Nanobody design against a HicB-like antitoxin domain

The nanobody covers one face of a helix and the neighboring strand on its target, a HicB-like antitoxin domain-containing protein from the Patescibacteria group. All structures and binding effects here are computed, not measured, and may be mistaken.

Target sequence: MKKKYLIKTIHGEFYALIWFDKRDKVYFVSIPTFPGVITEARSLAEAKKYAGEVIELQCLAALDEKKIIVDDTKHVHGKFARSGTFSLVI

Starting nanobody: QVQLQESGGGLVQPGGSLRLSCAASGSIDSDFSMGWYRQAPGKQRELVAAITDGRQPVYADSVKGRFTISRDNAKNTVYLQMNSLKPEDTAVYYCTALNLAEGLAYWGQGTQVTVSS

Numbering runs sequentially along each chain, not by an antibody scheme. At the start, the binder's CDR2 lies against target strand residues Ile38 to Glu40 and helix residues Tyr50, Glu53 and Val54. CDR3 and the framework cover more of the helix, out to Glu65. Each mutant is made from, and compared with, the best design so far, called the template.

The P57R, V58R, Y59F mutant's grip on the target is predicted to be far looser than the template's. No reliable pose emerges. In the template's CDR2, Pro57 and Tyr59 make backbone hydrogen bonds to the target strand, and Val58 rests on target Thr39 and Val54. Long, charged arginines may not fit there, but the edits cannot be separated.

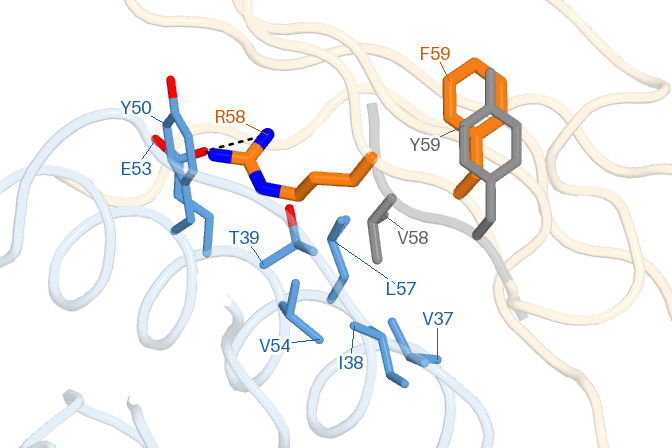
V58R and Y59F near target Val37 to Thr39 and Val54, with old side chains gray, new ones orange and target residues blue. The close-ups each come from a single predicted structure, whose polar contacts are dashed; a bond that most other predictions lack is treated as absent in the text.

The S33M mutant is predicted to associate with the target about as readily as the template. In CDR1, Ser33 only grazes target Leu57, whereas methionine lies against both Leu57 and Glu53. Binder Thr52 loses its hydrogen bond to Glu53, which may cancel the gain.

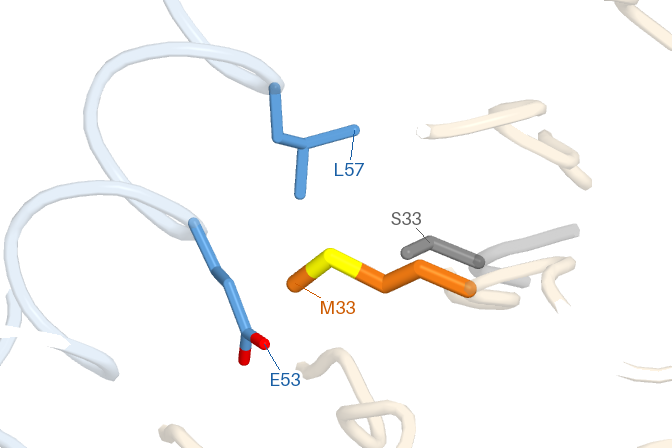
S33M beside target Glu53 and Leu57.

If the binder undergoes G54S, its complex is expected to form more readily. Gly54 in CDR2 hardly reaches the helix, but serine contacts target Tyr50 and hydrogen-bonds to Glu53. Binder Asp53 also no longer sits close to that like-charged glutamate. A hydroxyl probably suits this acidic spot, and G54S joins the template.

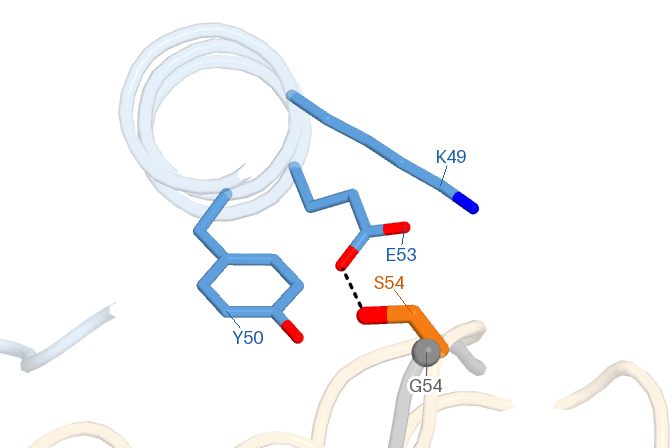
G54S with target Lys49, Tyr50 and Glu53.

With S33M, R55G and A105L, the predicted grip is about the same as before. Met33 again covers target Glu53 and Leu57, and CDR3's Leu105 settles on Leu60 and Ala61, which alanine hardly reaches. Position 55 in CDR2 has no lasting contact either way. Binder Thr52 and Ser54 lose their hydrogen bonds to Glu53, perhaps offsetting the added packing.

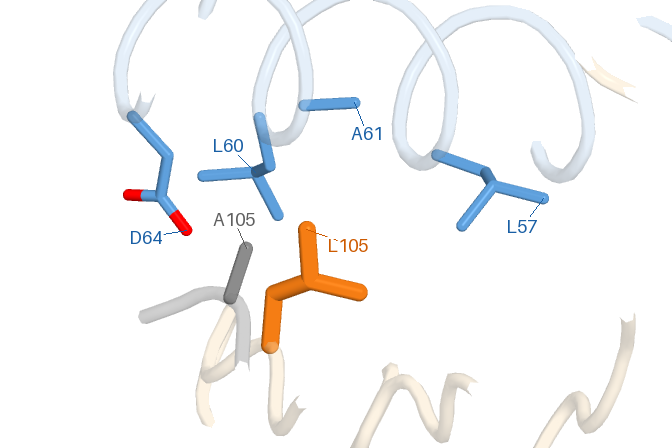
A105L near target Leu57, Leu60, Ala61 and Asp64.

The Q56L, G103L, A105L mutant is predicted to associate far less readily than the template. Leucine cannot make the side-chain hydrogen bonds that CDR2's Gln56 forms with target Thr39 and the Glu40 backbone. The other edits enlarge small CDR3 residues beside target Leu60. With no dependable pose, the cause remains open.

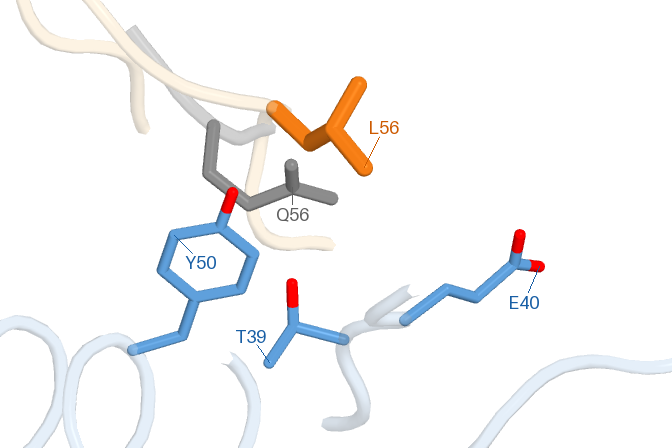
Q56L near target Thr39, Glu40 and Tyr50, with the mutant laid onto the earlier design's pose.

If the binder takes Q56L, P57L and A105L, the complex is expected to form far more readily. Binder Leu57 keeps proline's backbone hydrogen bond to target Thr39 and adds packing against Tyr50, Glu53 and Val54. Leu105 covers target Leu57, Leu60 and Ala61, while Leu56 gives up glutamine's hydrogen bonds. Binder Ser33 replaces Thr52 and Ser54 in bonding to Glu53.

Burying more nonpolar surface plausibly drives the gain. The previous mutant shares Q56L and A105L, so the difference lies in adding P57L, omitting G103L, or both. All three edits enter the template.

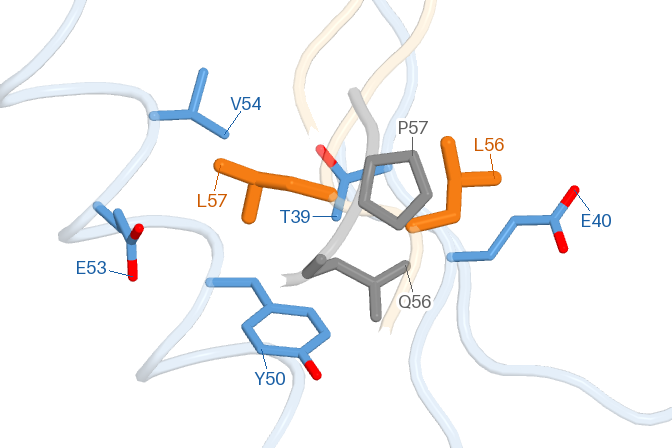
P57L and Q56L among target Thr39, Glu40, Tyr50, Glu53 and Val54.

The R55V, Y59F, L98I mutant's modelled grip is looser than the template's. Binder Arg55 now forms a salt bridge with target Glu46, despite lying against Arg42, and valine trades this for contact with Tyr50. Phe59 keeps the backbone bond to target Ile38, and CDR3's Ile98 touches Leu60 as well as Leu57. Losing the salt bridge, and binder Ser33's bond to Glu53, may outweigh the new packing.

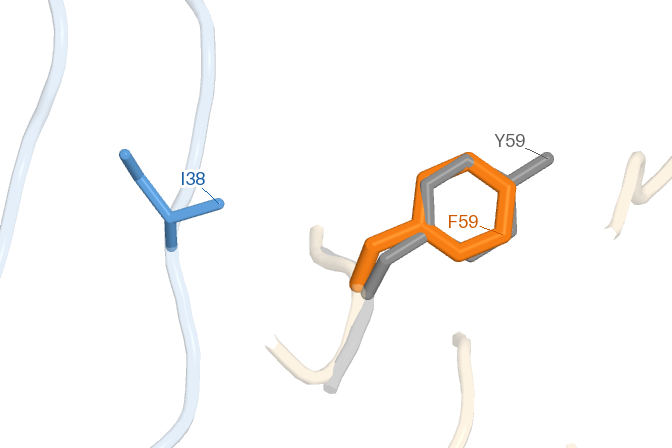
Y59F beside target Ile38.

The R55Y mutant is predicted to associate far less readily than the template. The model finds no convincing pose. Tyrosine lacks the charge to pair with target Glu46, and its rigid ring may fit poorly where the flexible arginine lies.

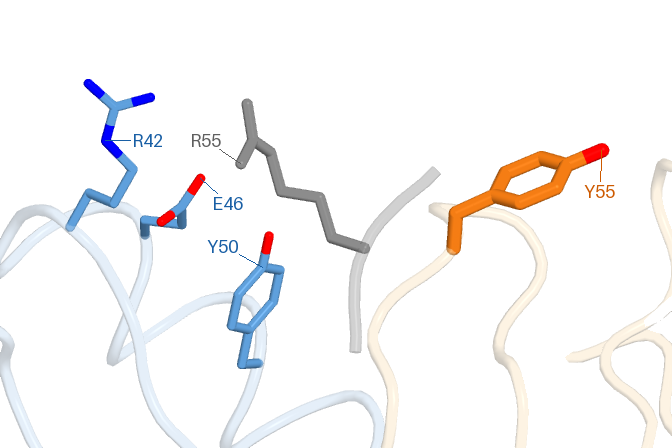
R55Y with target Arg42, Glu46 and Tyr50.

If the binder undergoes L57W, T96M and L100F, its complex is expected to form far less readily. Trp57 merely brushes target Ile38, losing leucine's contacts with Thr39, Tyr50, Glu53 and Val54. In CDR3, Met96 gains contact with target Leu57 and Phe100 with Glu53. Tryptophan may be too bulky for the space between strand and helix, though it is not tested alone.

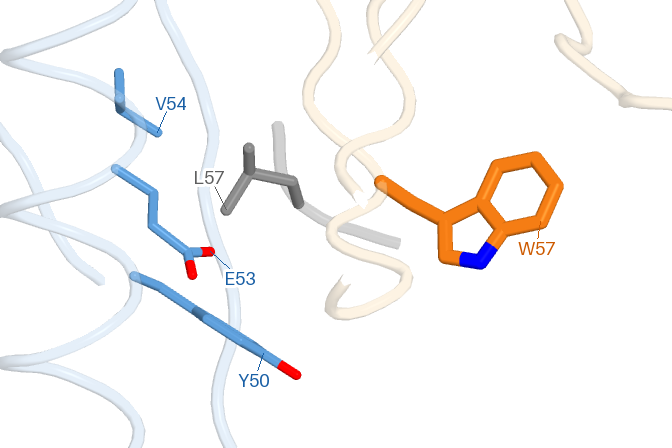
L57W near target Tyr50, Glu53 and Val54.

The R55G mutant's grip is predicted to be far looser than before. Glycine loses the salt bridge to target Glu46 and makes no lasting contact of its own. Binder Thr52 and Ser54 take over from Ser33 in bonding to Glu53, but binder Asp53 again sits near that like charge, and framework Arg45 loses its salt bridge to Asp64. Arginine seems to steady this template's whole pose.

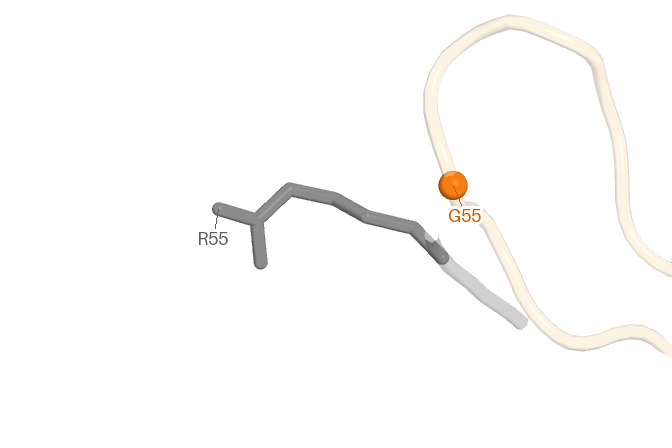
R55G, with the old binder laid onto the new pose and no target residue close enough to draw.

The L57A mutant is computed to associate far less readily than the template. It yields no trustworthy pose. A methyl group is probably too short to reach target Tyr50, Glu53 and Val54, and this single edit shows that the template depends on its leucine.

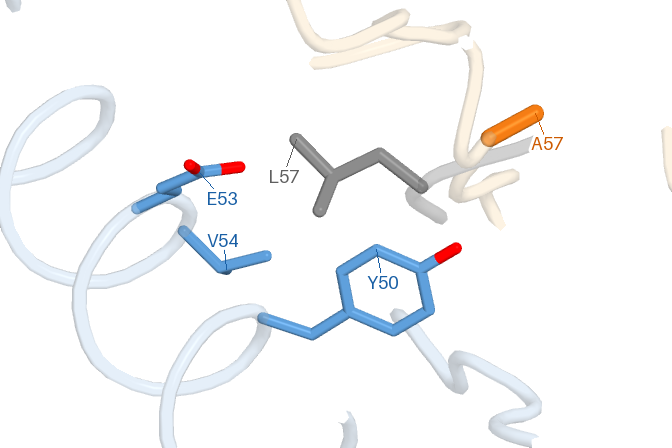
L57A facing target Tyr50, Glu53 and Val54.

With S33D, R55K and L57I, the complex is expected to form far less readily. There is no credible pose to inspect. Aspartate puts a negative charge where Ser33 bonds to target Glu53, lysine shortens the reach toward Glu46, and isoleucine branches closer to the backbone than leucine. Any of these could be responsible.

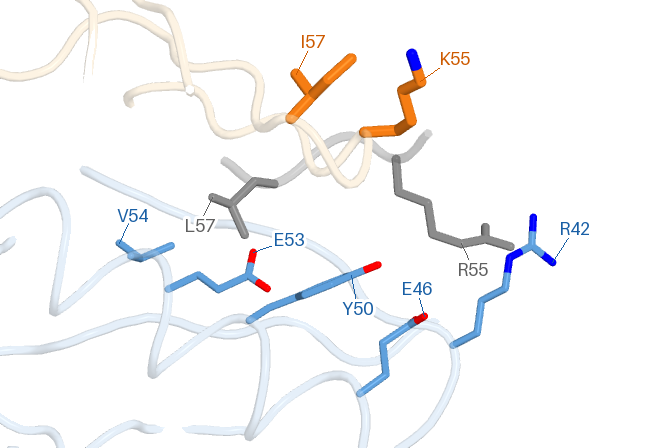
L57I and R55K with target Arg42, Glu46, Tyr50, Glu53 and Val54.

The L57H, V58I, L105I mutant's predicted grip is far looser than the template's. His57 retains none of leucine's contacts. Ile58 keeps target Val54 but loses Val37, and Ile105 shifts from target Leu57 toward Asp64. The lost packing at binder position 57 is a likely contributor, though the edits are confounded.

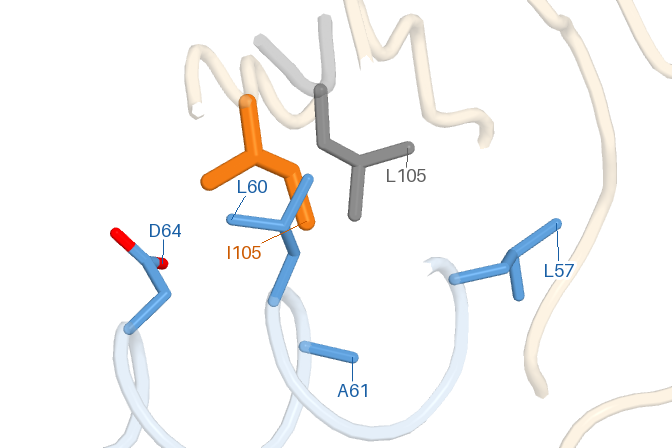
L105I near target Leu57, Leu60, Ala61 and Asp64.

The S33M, T52S, R55G mutant is predicted to associate more readily than the template. Met33 swaps serine's hydrogen bond for packing on target Glu53 and Leu57. In CDR2, Ser52 bonds to Glu53, which threonine only skims, and Ser54 does so too. Gly55 gives up the Glu46 salt bridge, but its backbone and that of Ser54 bond to target Tyr50. Binder Leu56 gains contact with Thr39, while binder Leu57 largely withdraws.

R55G alone is strongly unfavorable on the same template, so its partners appear to let the loop settle in a different way. All three edits are carried forward.

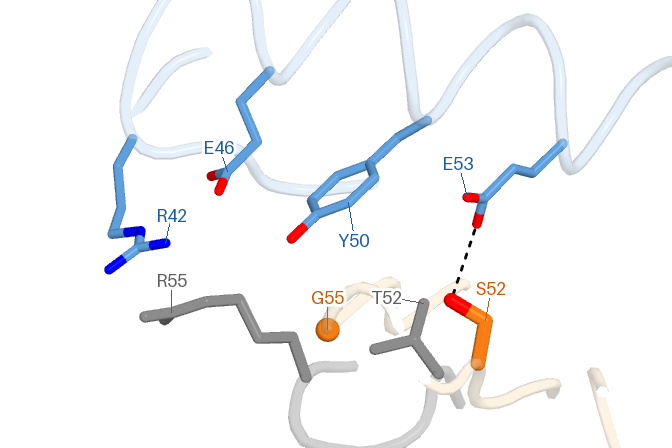
R55G and T52S with target Arg42, Glu46, Tyr50 and Glu53.

If the binder undergoes D53N, N99D and L100R, the complex is expected to form about as readily. Binder positions 53 and 99 have no lasting target contact before or after. Arg100 in CDR3 keeps leucine's packing on target Glu53 and adds salt bridges to Glu53 and Glu56. Exposed salt bridges often yield little, and binder Arg45 loses its pairing with Asp64.

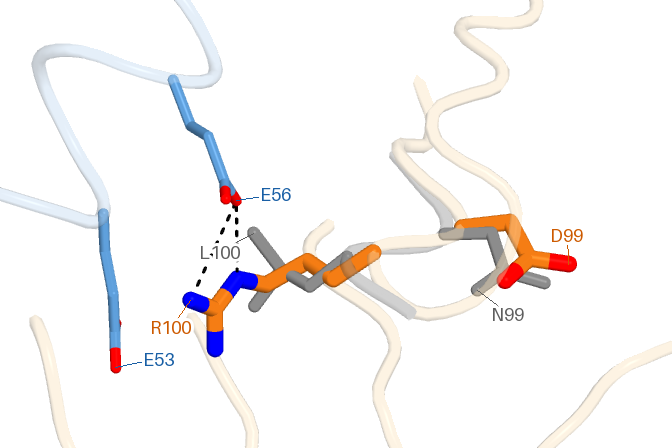
L100R and N99D with target Glu53 and Glu56.

The G55F, L57A, Y59M mutant's modelled grip is far looser than before. Phe55 loses glycine's backbone bond to target Tyr50, and binder Ser54 and Ser52 lose bonds to Tyr50 and Glu53 respectively. Ala57, like the leucine it replaces, makes only glancing contact, and Met59 keeps the backbone bond to Ile38. This suggests that the rearranged loop relies on glycine's flexibility.

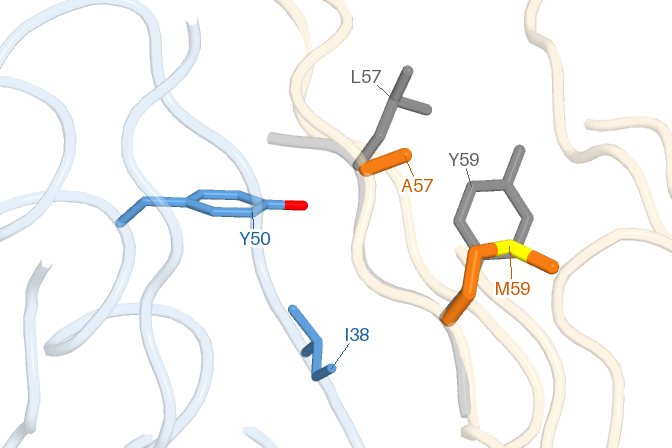
Y59M and L57A near target Ile38 and Tyr50.

The S30G, V58T, G103L mutant is predicted to associate about as readily as the template. Position 30 in CDR1 stays clear of the target. Thr58 keeps valine's contact with target Val54 and hydrogen-bonds to Thr39 and the Ile38 backbone. Leu103 reaches target Ile10, Glu56 and Leu60, well beyond glycine's range. Binder Arg45 loses its Asp64 salt bridge and Glu65 packing, possibly balancing these gains.

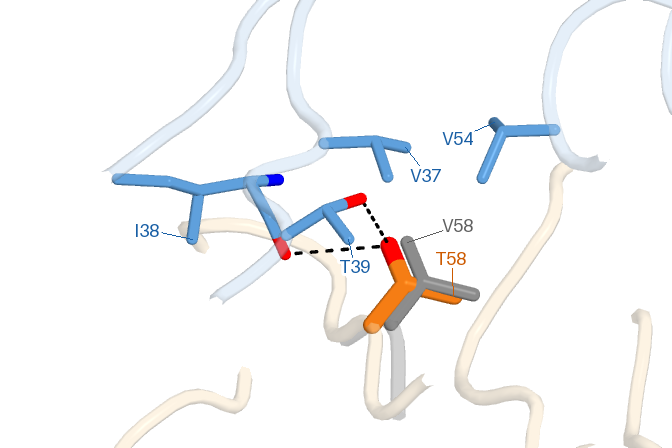
V58T among target Val37, Ile38, Thr39 and Val54.

If the binder takes M33Y, G55N and Y59T, its complex is expected to form far less readily. Tyr33 hydrogen-bonds to target Glu53 but lacks methionine's contact with Leu57, and binder Ser52 and Ser54 lose their bonds to Glu53. Asn55 loses glycine's bond to Tyr50, while Thr59 keeps the backbone bond to Ile38. The edits at 33 and 55 may both disturb the serines' placement.

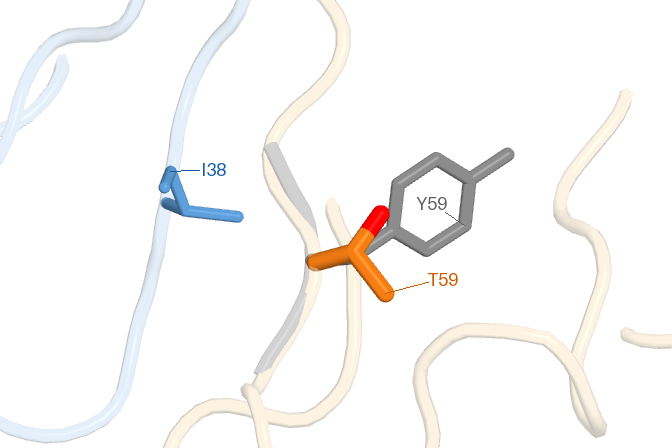
Y59T beside target Ile38.

The best design carries S33M, T52S, G54S, R55G, Q56L, P57L and A105L. It has a confidently modelled interface and is predicted to bind far better than the starting nanobody.

Final sequence: QVQLQESGGGLVQPGGSLRLSCAASGSIDSDFMMGWYRQAPGKQRELVAAISDSGLLVYADSVKGRFTISRDNAKNTVYLQMNSLKPEDTAVYYCTALNLAEGLLYWGQGTQVTVSS

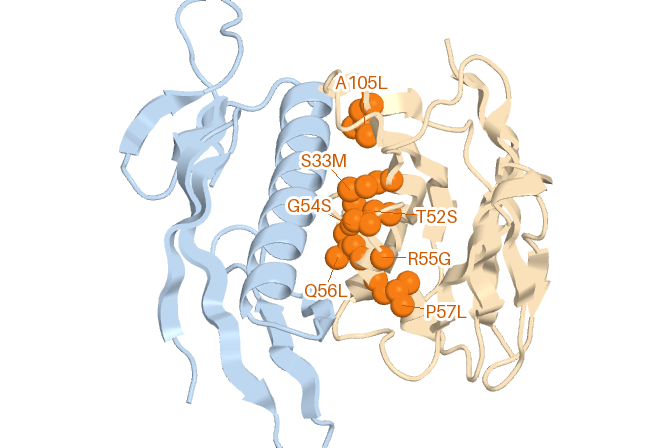
The whole final complex, with the target pale blue, the binder pale orange and side chains that differ from the start as orange spheres.

The predictions favor a binder that covers the helix's nonpolar face, target Leu57, Leu60 and Ala61, with side chains such as Met33, Leu98 and Leu105. Binder Leu56 and Val58 cover target Val54 and the adjacent strand, while positions 59 and 61 bond through their backbones to Ile38 and Gly36. The framework supplies packing and polar partners: Leu47 for target Val37, Tyr37 for Gln58, Arg45 and Trp107 for the acidic end of the helix, and Lys64 for Glu40.

Around target Tyr50 and Glu53, the predictions favor small hydroxyl side chains at binder positions 52 and 54. Position 55 depends on its neighbors, with glycine favored alongside Met33 and Ser52, and arginine alongside Ser33 and Thr52. Leucine is the safest choice at binder position 57, since every mutant replacing it fares far worse, although its slight contact in the final model does not explain a continuing need for it. The predictions argue against aromatic rings at 55 or 57, and against counting on extra salt bridges or packing when they come at the cost of existing contacts.